# Swapping side chains on a nanobody against a tRNA methyltransferase

The target was a bacterial tRNA (guanine-N(7)-)-methyltransferase: MFDPEIPASRPGPWDWADLFGRSAAVELELGFGKGRFLLESARAQPATDFVGVELSRKWFRDAKRRMQKHEDCPENLRIVCAEAMDLLARKVPDASLAALHVYHPDPWPKRRHHKRRLLGPRFLAEATRAIAPGGELRVTTDHAGYAARIAALLAAPPGFAAMDWPADALPNTHFEAKYRLEGRPIHRFRLRREES

The starting binder was a nanobody: QVQLQESGGGLVQPGGSLRLSCAASGSISNIHYMGWYRQDPGKGRELVALIERGGTITYAGSVKGRFTISRDNAKNTVYLEMSSLKPEDTAVYYCNAAKSSSGGSMRFFWGQGTQVTVSS

Predicted starting complex, target first:
């Protein structure tokens, strides 16, 4: 049975080609939750490598079990149980990601908790470092207040250009599927790292 | 879809004051925030101040205490009251708005900019 787990203790920066046993485009999801996006993407795009990080041990173990079920876990998938900013800052090499995905990050709606939010100036600095030229940052949220803060962060980031994100290209996450059934608006941000 | 028209820039002496205005028109429903960025030659645009749909205000540290952003919802207009102006406040000031498309994609709108020059 293929085990997609990378130990969080593995020292960084990582070498993607060493981890996956090949040179390919690498995409990272922060906070993968149930792992629906990662698993479906890895199956649909066998020539691309996918990595996900999830802090919750329960969500991580449940997702890993689902990925390994029926001995069909894709070998282009890796997952880590760790804190997202720590992984991004300490494990992910410079200019090494073809895409960075942040789908429905915890909005921490109470004002006193806003410092806990993933998306902020430190995140943008690390994303700018980690995403390769021509690579993309993709973010979704259904929380209007957090959407406004993310929009302010991403309005004019140095070295990125905003892109339209057609509705038919939406990521298939557990939260996206649930919110679509409920008719809740989803705010989407797609940016391309400019060629220098 | 969204048109932003700035006004109020100009030449002022150090210590002086200016008031910038930005009127939004067109498809203005679902605007998440309006605000001001500024740009020195050869540099990127930096946030100066913004006001979110729910009323939350953010200032850059360099202008806090000297600049005040406010909004008139009836006119779909935001204002930037600038006081105690310094030569380093010299820049092109851009009005900015963020709005979701009907499909949910976030889009950014910019005015053409208004020059503020602080010089003796």
């Amino acid at each position: 049975m293929f085990d997609p787990e990378i130990p969080a203790s593995r020292p960084g920066p990582w070498d993607w080609a060493d981890l996956f046993g090949r040179s390919a485009a690498v995409e990272l999801e922060l906070g993968f939750g149930k792992g629906r996006f990662l698993l479906e993407s890895a199956r649909a795009q066998p020539a691309t490598d996918f990595v996900g990080v999830e802090l919750s041990r329960k969500w991580f173990r449940d997702a890993k079990r689902r990925m390994q079920k029926h001995e069909d876990c894709p070998e282009n998938l890796r997952i880590v149980c760790a804190e997202a900013m720590d992984l991004l800052a300490r494990k992910v090499p410079d200019a090494s990601l073809a895409a960075l995905h942040v789908y429905h990050p915890d909005p921490w709606p109470k004002r006193r908790h806003h410092k806990r939010r993933l998306l902020g100036p430190r995140f943008l600095a690390e994303a700018t470092r980690a995403i390769a030229p021509g690579g993309e940052l993709r973010v979704t949220t259904d929380h209007a207040g957090y959407a406004a803060r993310i929009a302010a962060l991403l309005a004019a980031p140095p070295g990125f250009a905003a892109m339209d994100w057609p509705a038919d290209a939406l990521p298939n996450t557990h939260f996206e599927a649930k919110y679509r059934l409920e008719g809740r608006p989803i705010h989407r941000f797609r940016l391309r790292r400019e060629e220098s | 879809q969204v048109q932003l028209q700035e006004s109020g820039g100009g030449l002022v002496q150090p210590g002086g004051s200016l008031r910038l205005s930005c009127a939004a028109s067109g498809s203005i429903s679902n605007i998440h925030y309006m605000g001001w960025y500024r740009q020195d030659p050869g540099k990127g645009r930096e946030l100066v101040a913004l006001i979110e749909r729910g009323g939350t205000i953010t200032y850059a540290g360099s202008v806090k205490g000297r600049f005040t952003i406010s909004r008139d919802n009836a006119k779909n207009t935001v204002y930037l009251e600038m006081s105690s102006l310094k030569p380093e406040d010299t820049a092109v000031y851009y009005c900015n708005a963020a709005k979701s498309s009907s499909g949910g994609s976030m889009r950014f709108f910019w005015g053409q900019g208004t020059q503020v020059t602080v010089s003796s």

The site combined a helical, alanine-rich patch of the target (A148, R149, A151, A152), a strand (H187, R188, F189) and loop residues including A155, D164 and W165. The nanobody's CDR1, CDR2 and framework lay mainly against the helical patch, while CDR3 reached the strand and loops. Numbering is sequential along each chain, not an antibody scheme.

All structures and binding changes here were computed from modelled interfaces, not measured. Each candidate carried one or two swaps in the nanobody and was compared with the template, the best design up to that point.

## H32N/S105R

H32N/S105R was strongly disfavored by the calculation. In the template, H32 rested against the target's H187, and S105 lay on its W165, hydrogen bonding to that residue's backbone. The candidate had no reliable pose, so neither swap could be singled out.

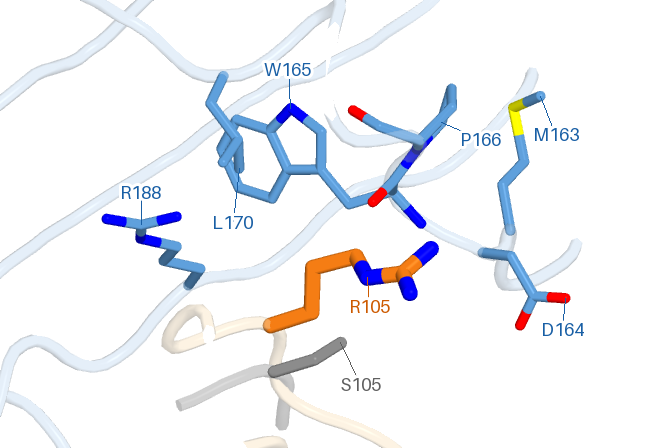
S105R near the target's D164, W165 and R188, with the old side chain gray, the new one orange and target residues blue. In every panel, a dashed line is a polar contact in that particular model; the description keeps to bonds found in a majority of the models.

## H32N

Alone, H32N was predicted to be deleterious. Its pose was also uncertain, but asparagine lacks the ring that met the target's H187. The milder penalty suggested that S105R had added a cost of its own.

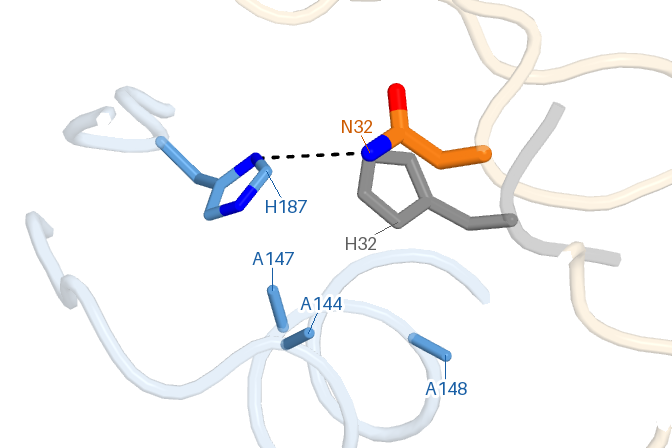
H32N near the target's A148 and H187.

## E52D

The calculation heavily disfavored E52D. E52 in CDR2 touched the target's A148 and formed a salt bridge with R149. Aspartate keeps the charge but is one carbon shorter, so reach may have mattered, though no dependable pose emerged to check this.

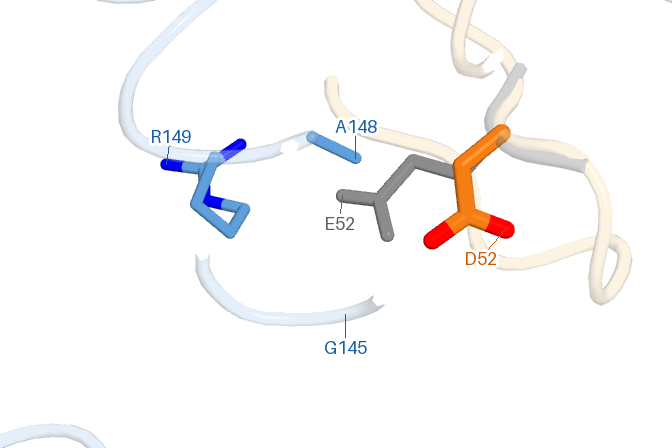
E52D, laid onto the template's pose, near the target's A148 and R149.

## T58N

T58N was predicted to be deleterious. Like threonine, asparagine at this CDR2 position hydrogen bonded to the target's R149, and it also packed against it. These contacts did not explain the loss.

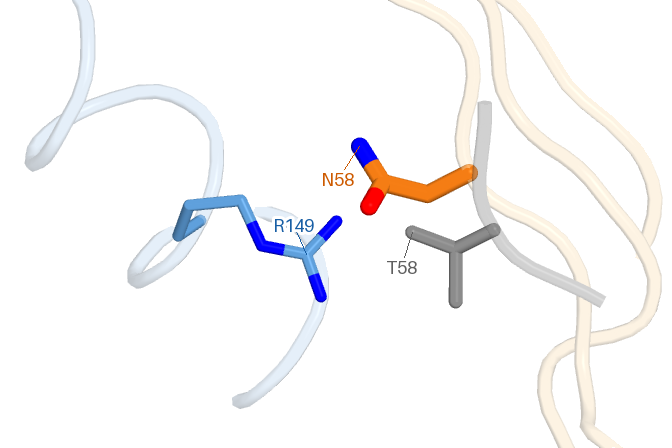
T58N beside the target's R149.

## L50M/G104P

A strongly deleterious effect was predicted for L50M/G104P. L50 only grazed the target's A152, while G104 made a backbone-to-backbone hydrogen bond with R188. Proline restricts the backbone and has no amide hydrogen to donate, making it a plausible culprit, but the swaps were not separated and the pose was unresolved.

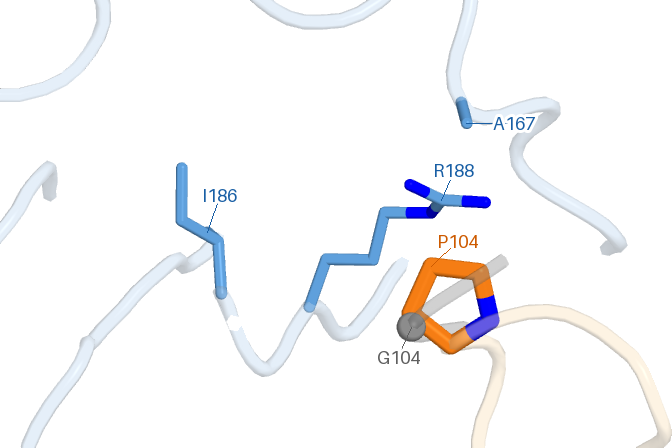
G104P near the target's I186 and R188.

## G104N/S105N

The calculation disfavored G104N/S105N. N104 retained the backbone bond to the target's R188, and N105 retained both the packing and the hydrogen bond at W165. With the contacts preserved, the cause was not apparent.

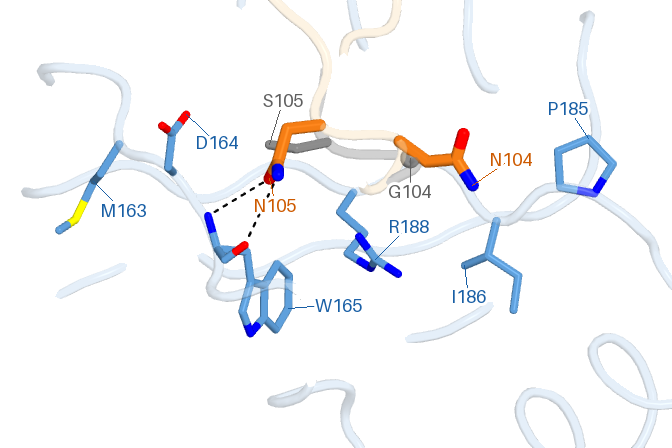
G104N/S105N near the target's D164, W165, I186 and R188.

## N96I/F108I

N96I/F108I was predicted to be highly deleterious. N96 had only brushed the target's A155, whereas F108 covered A151, L154 and A155. Isoleucine may be too small to replace a ring over that nonpolar patch, although the paired swaps and uncertain pose left this open.

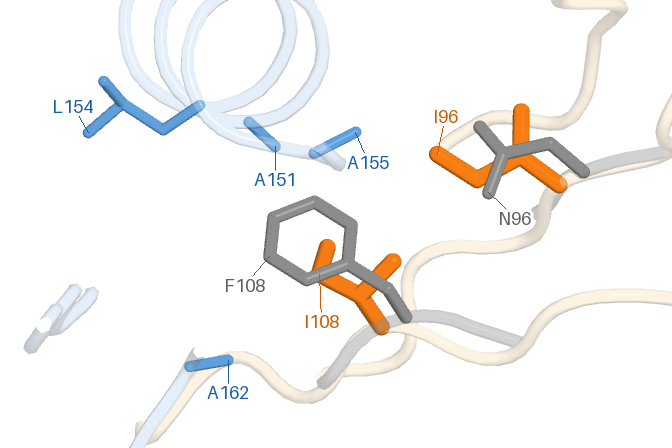
N96I/F108I near the target's A151, L154 and A155.

## H32S/N96M

H32S/N96M was disfavored by the calculation. M96 settled against the target's A155, but S32 made no lasting contact, and the nanobody's M106 also lost touch with H187. As with H32N, the ring at position 32 was gone, which may have outweighed the new packing.

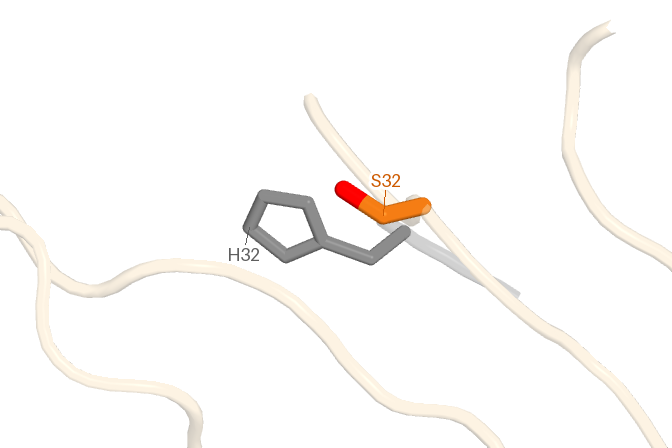
H32S, with the template laid onto the candidate's pose and no target residue near enough to draw.

## Y33I

The prediction for Y33I was deleterious. Y33 in CDR1 lay across the target's A151 and A152. Alanines leave a shallow surface that a flat ring probably covers better than a short, branched chain, though the candidate could not be placed reliably.

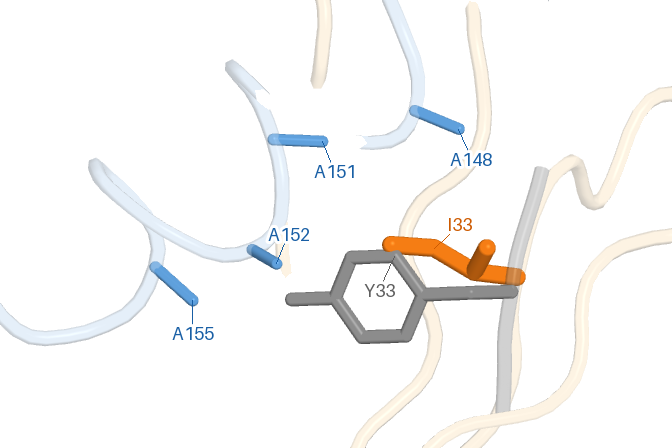
Y33I near the target's A151 and A152.

## S105N

S105N was predicted to be beneficial and became the template. Asparagine kept serine's packing and hydrogen bond at the target's W165 and extended to D164, apparently adding contact while staying compact and polar. This also pointed to G104N as the liability in G104N/S105N.

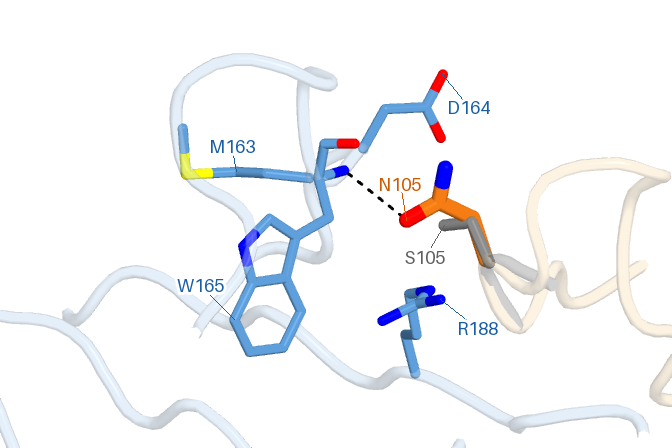
S105N beside the target's D164 and W165.

## G103A/G104L

The calculation strongly disfavored G103A/G104L. Both positions kept their backbone hydrogen bonds to the target's R188, and L104 added packing against P185 and I186. The contacts gave no reason for the drop, but the loop may depend on a backbone shape that glycine adopts most easily.

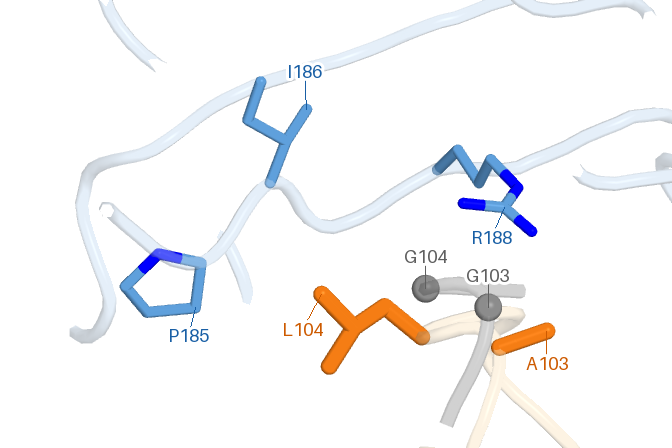
G103A/G104L near the target's P185, I186 and R188.

## S102E/N105S

S102E/N105S was predicted to be deleterious. Position 102 had no persistent target contact with either side chain. Restoring serine at 105 kept the hydrogen bond to the target's W165 but gave up packing on D164 and W165. That fitted the earlier preference for asparagine, without clearing S102E.

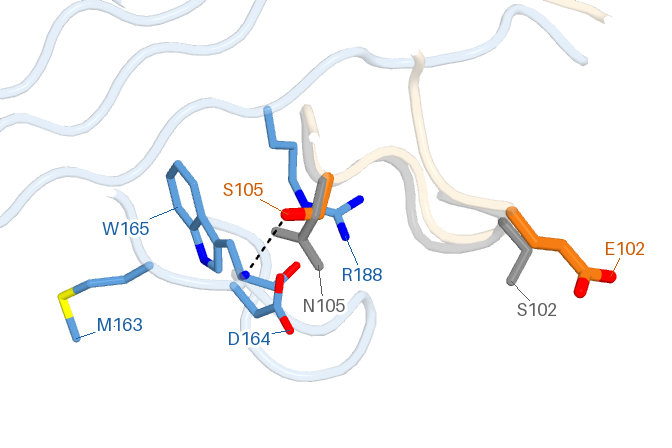
S102E/N105S with the target's D164, W165 and R188.

## G104W

G104W was sharply disfavored by the calculation. Where glycine had paired with the backbone of the target's R188, tryptophan yielded no trustworthy pose. Together with the asparagine, proline and leucine candidates, this suggested that the position needed glycine's small size or flexibility.

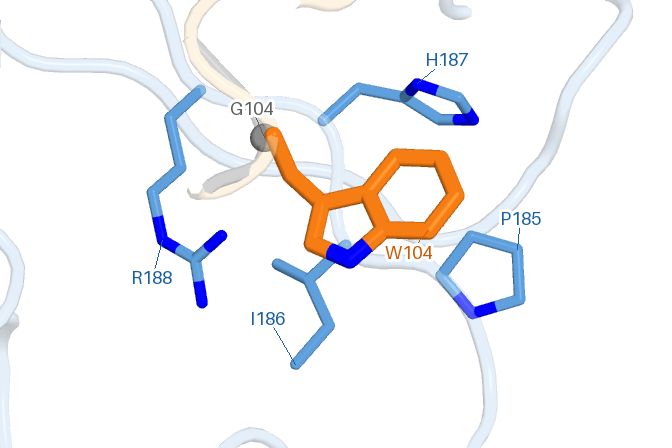
G104W near the target's I186, H187 and R188.

## T58I

A deleterious effect was predicted for T58I. Isoleucine still packed against the target's R149 but lacked the hydroxyl for threonine's hydrogen bond. Since asparagine had made that bond and also fallen short, threonine's shape and polarity probably mattered together.

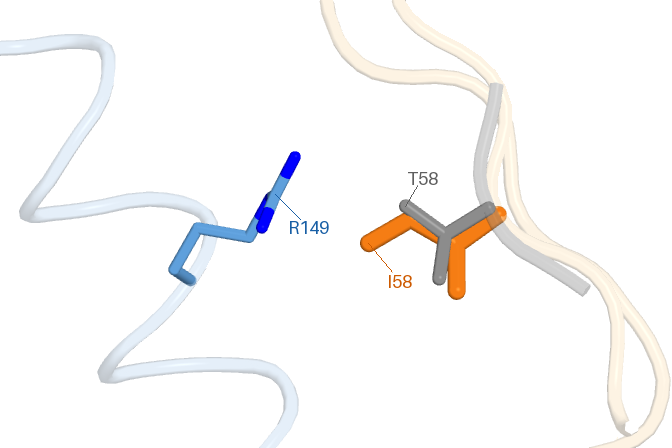
T58I beside the target's R149.

## N96M/A98K

N96M/A98K was predicted to be severely deleterious. N96 and A98 had only skimmed the target's A155 and A151, respectively, and the candidate had no settled pose. M96 had been accommodated alongside H32S, so suspicion fell on the long, charged lysine beside a nonpolar patch, though it was never tested alone.

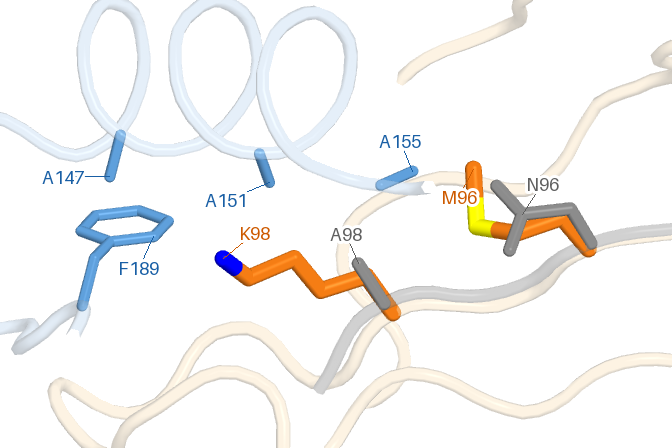
N96M/A98K, laid onto the template's pose, near the target's A151, A155 and F189.

## T56I/S100T

The calculation strongly favored T56I/S100T, which became the template. In CDR2, I56 packed against the target's R111, which threonine had hardly reached. In CDR3, T100 kept serine's hydrogen bond to the target's H187 and added packing, plausibly through its extra methyl group. Elsewhere, the nanobody's H32 gained contact with A148 and its R45 lost contact with A156. Either swap, or both, could have driven the gain.

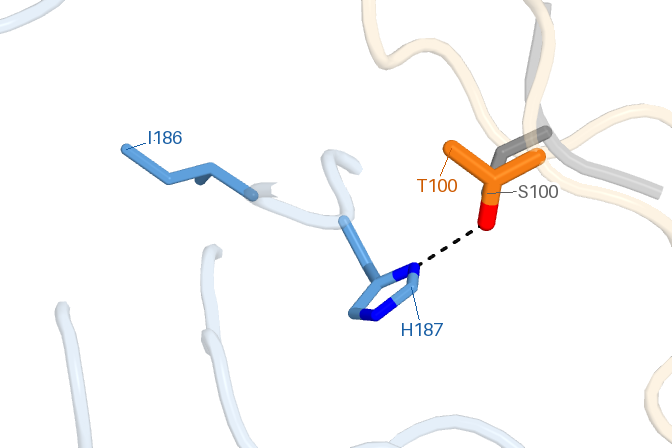
S100T beside the target's I186 and H187.

## G103T/F108W

G103T/F108W was predicted to be beneficial and was carried forward. T103 lost glycine's backbone hydrogen bond to the target's R188 and only grazed that residue. W108 kept phenylalanine's packing on the target's A151, L154, A155 and F189, reached A162, and hydrogen bonded to the backbone of A151. Tryptophan's larger ring and NH donor offered a likely explanation, but neither swap was isolated.

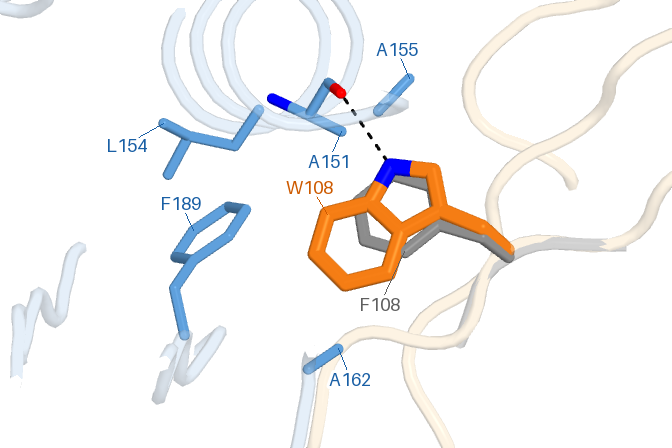
F108W among the target's A151, L154, A155, A162 and F189.

## What this target wants from a binder

The best design carried T56I/S100T/G103T/S105N/F108W. It was strongly favored over the starting nanobody by the calculation, and its interface was modelled with confidence.

Its sequence was: QVQLQESGGGLVQPGGSLRLSCAASGSISNIHYMGWYRQDPGKGRELVALIERGGIITYAGSVKGRFTISRDNAKNTVYLEMSSLKPEDTAVYYCNAAKTSSTGNMRWFWGQGTQVTVSS

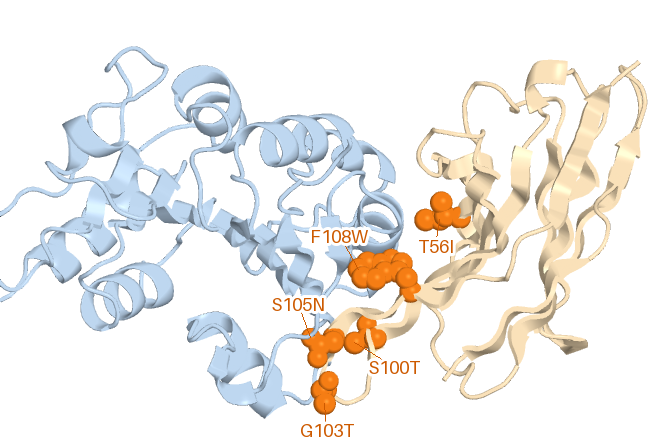
The final complex, with the target pale blue, the nanobody pale orange and side chains that differ from the start as orange spheres.

The predictions favored aromatic coverage of the target's alanine-rich surface, supplied by the nanobody's H32, Y33 and W108. Y33 and W108 also hydrogen bonded to the target's backbone, pairing broad rings with polar groups. The nanobody's Y37, M106 and W110 added packing, and R107 formed a salt bridge with the target's D164, but these four were never varied.

Around the target's R149, the calculation preferred glutamate's reach at nanobody position 52 and threonine at 58. Along the strand and neighboring loop, it favored glycine at 104, bonded to the backbone of the target's R188, and a compact polar asparagine at 105. Isoleucine at 56, against the target's R111, and threonine at 100, against its H187, were favored as a pair, as were T103 and W108.

The predictions argued against replacing G104, shortening E52 or removing the rings at 32 and 33. Less directly, they cautioned against isoleucine at 108 and long, positively charged side chains at 98 or 105. Extra packing helped most plausibly where it came with a hydrogen bond and left G104 in place.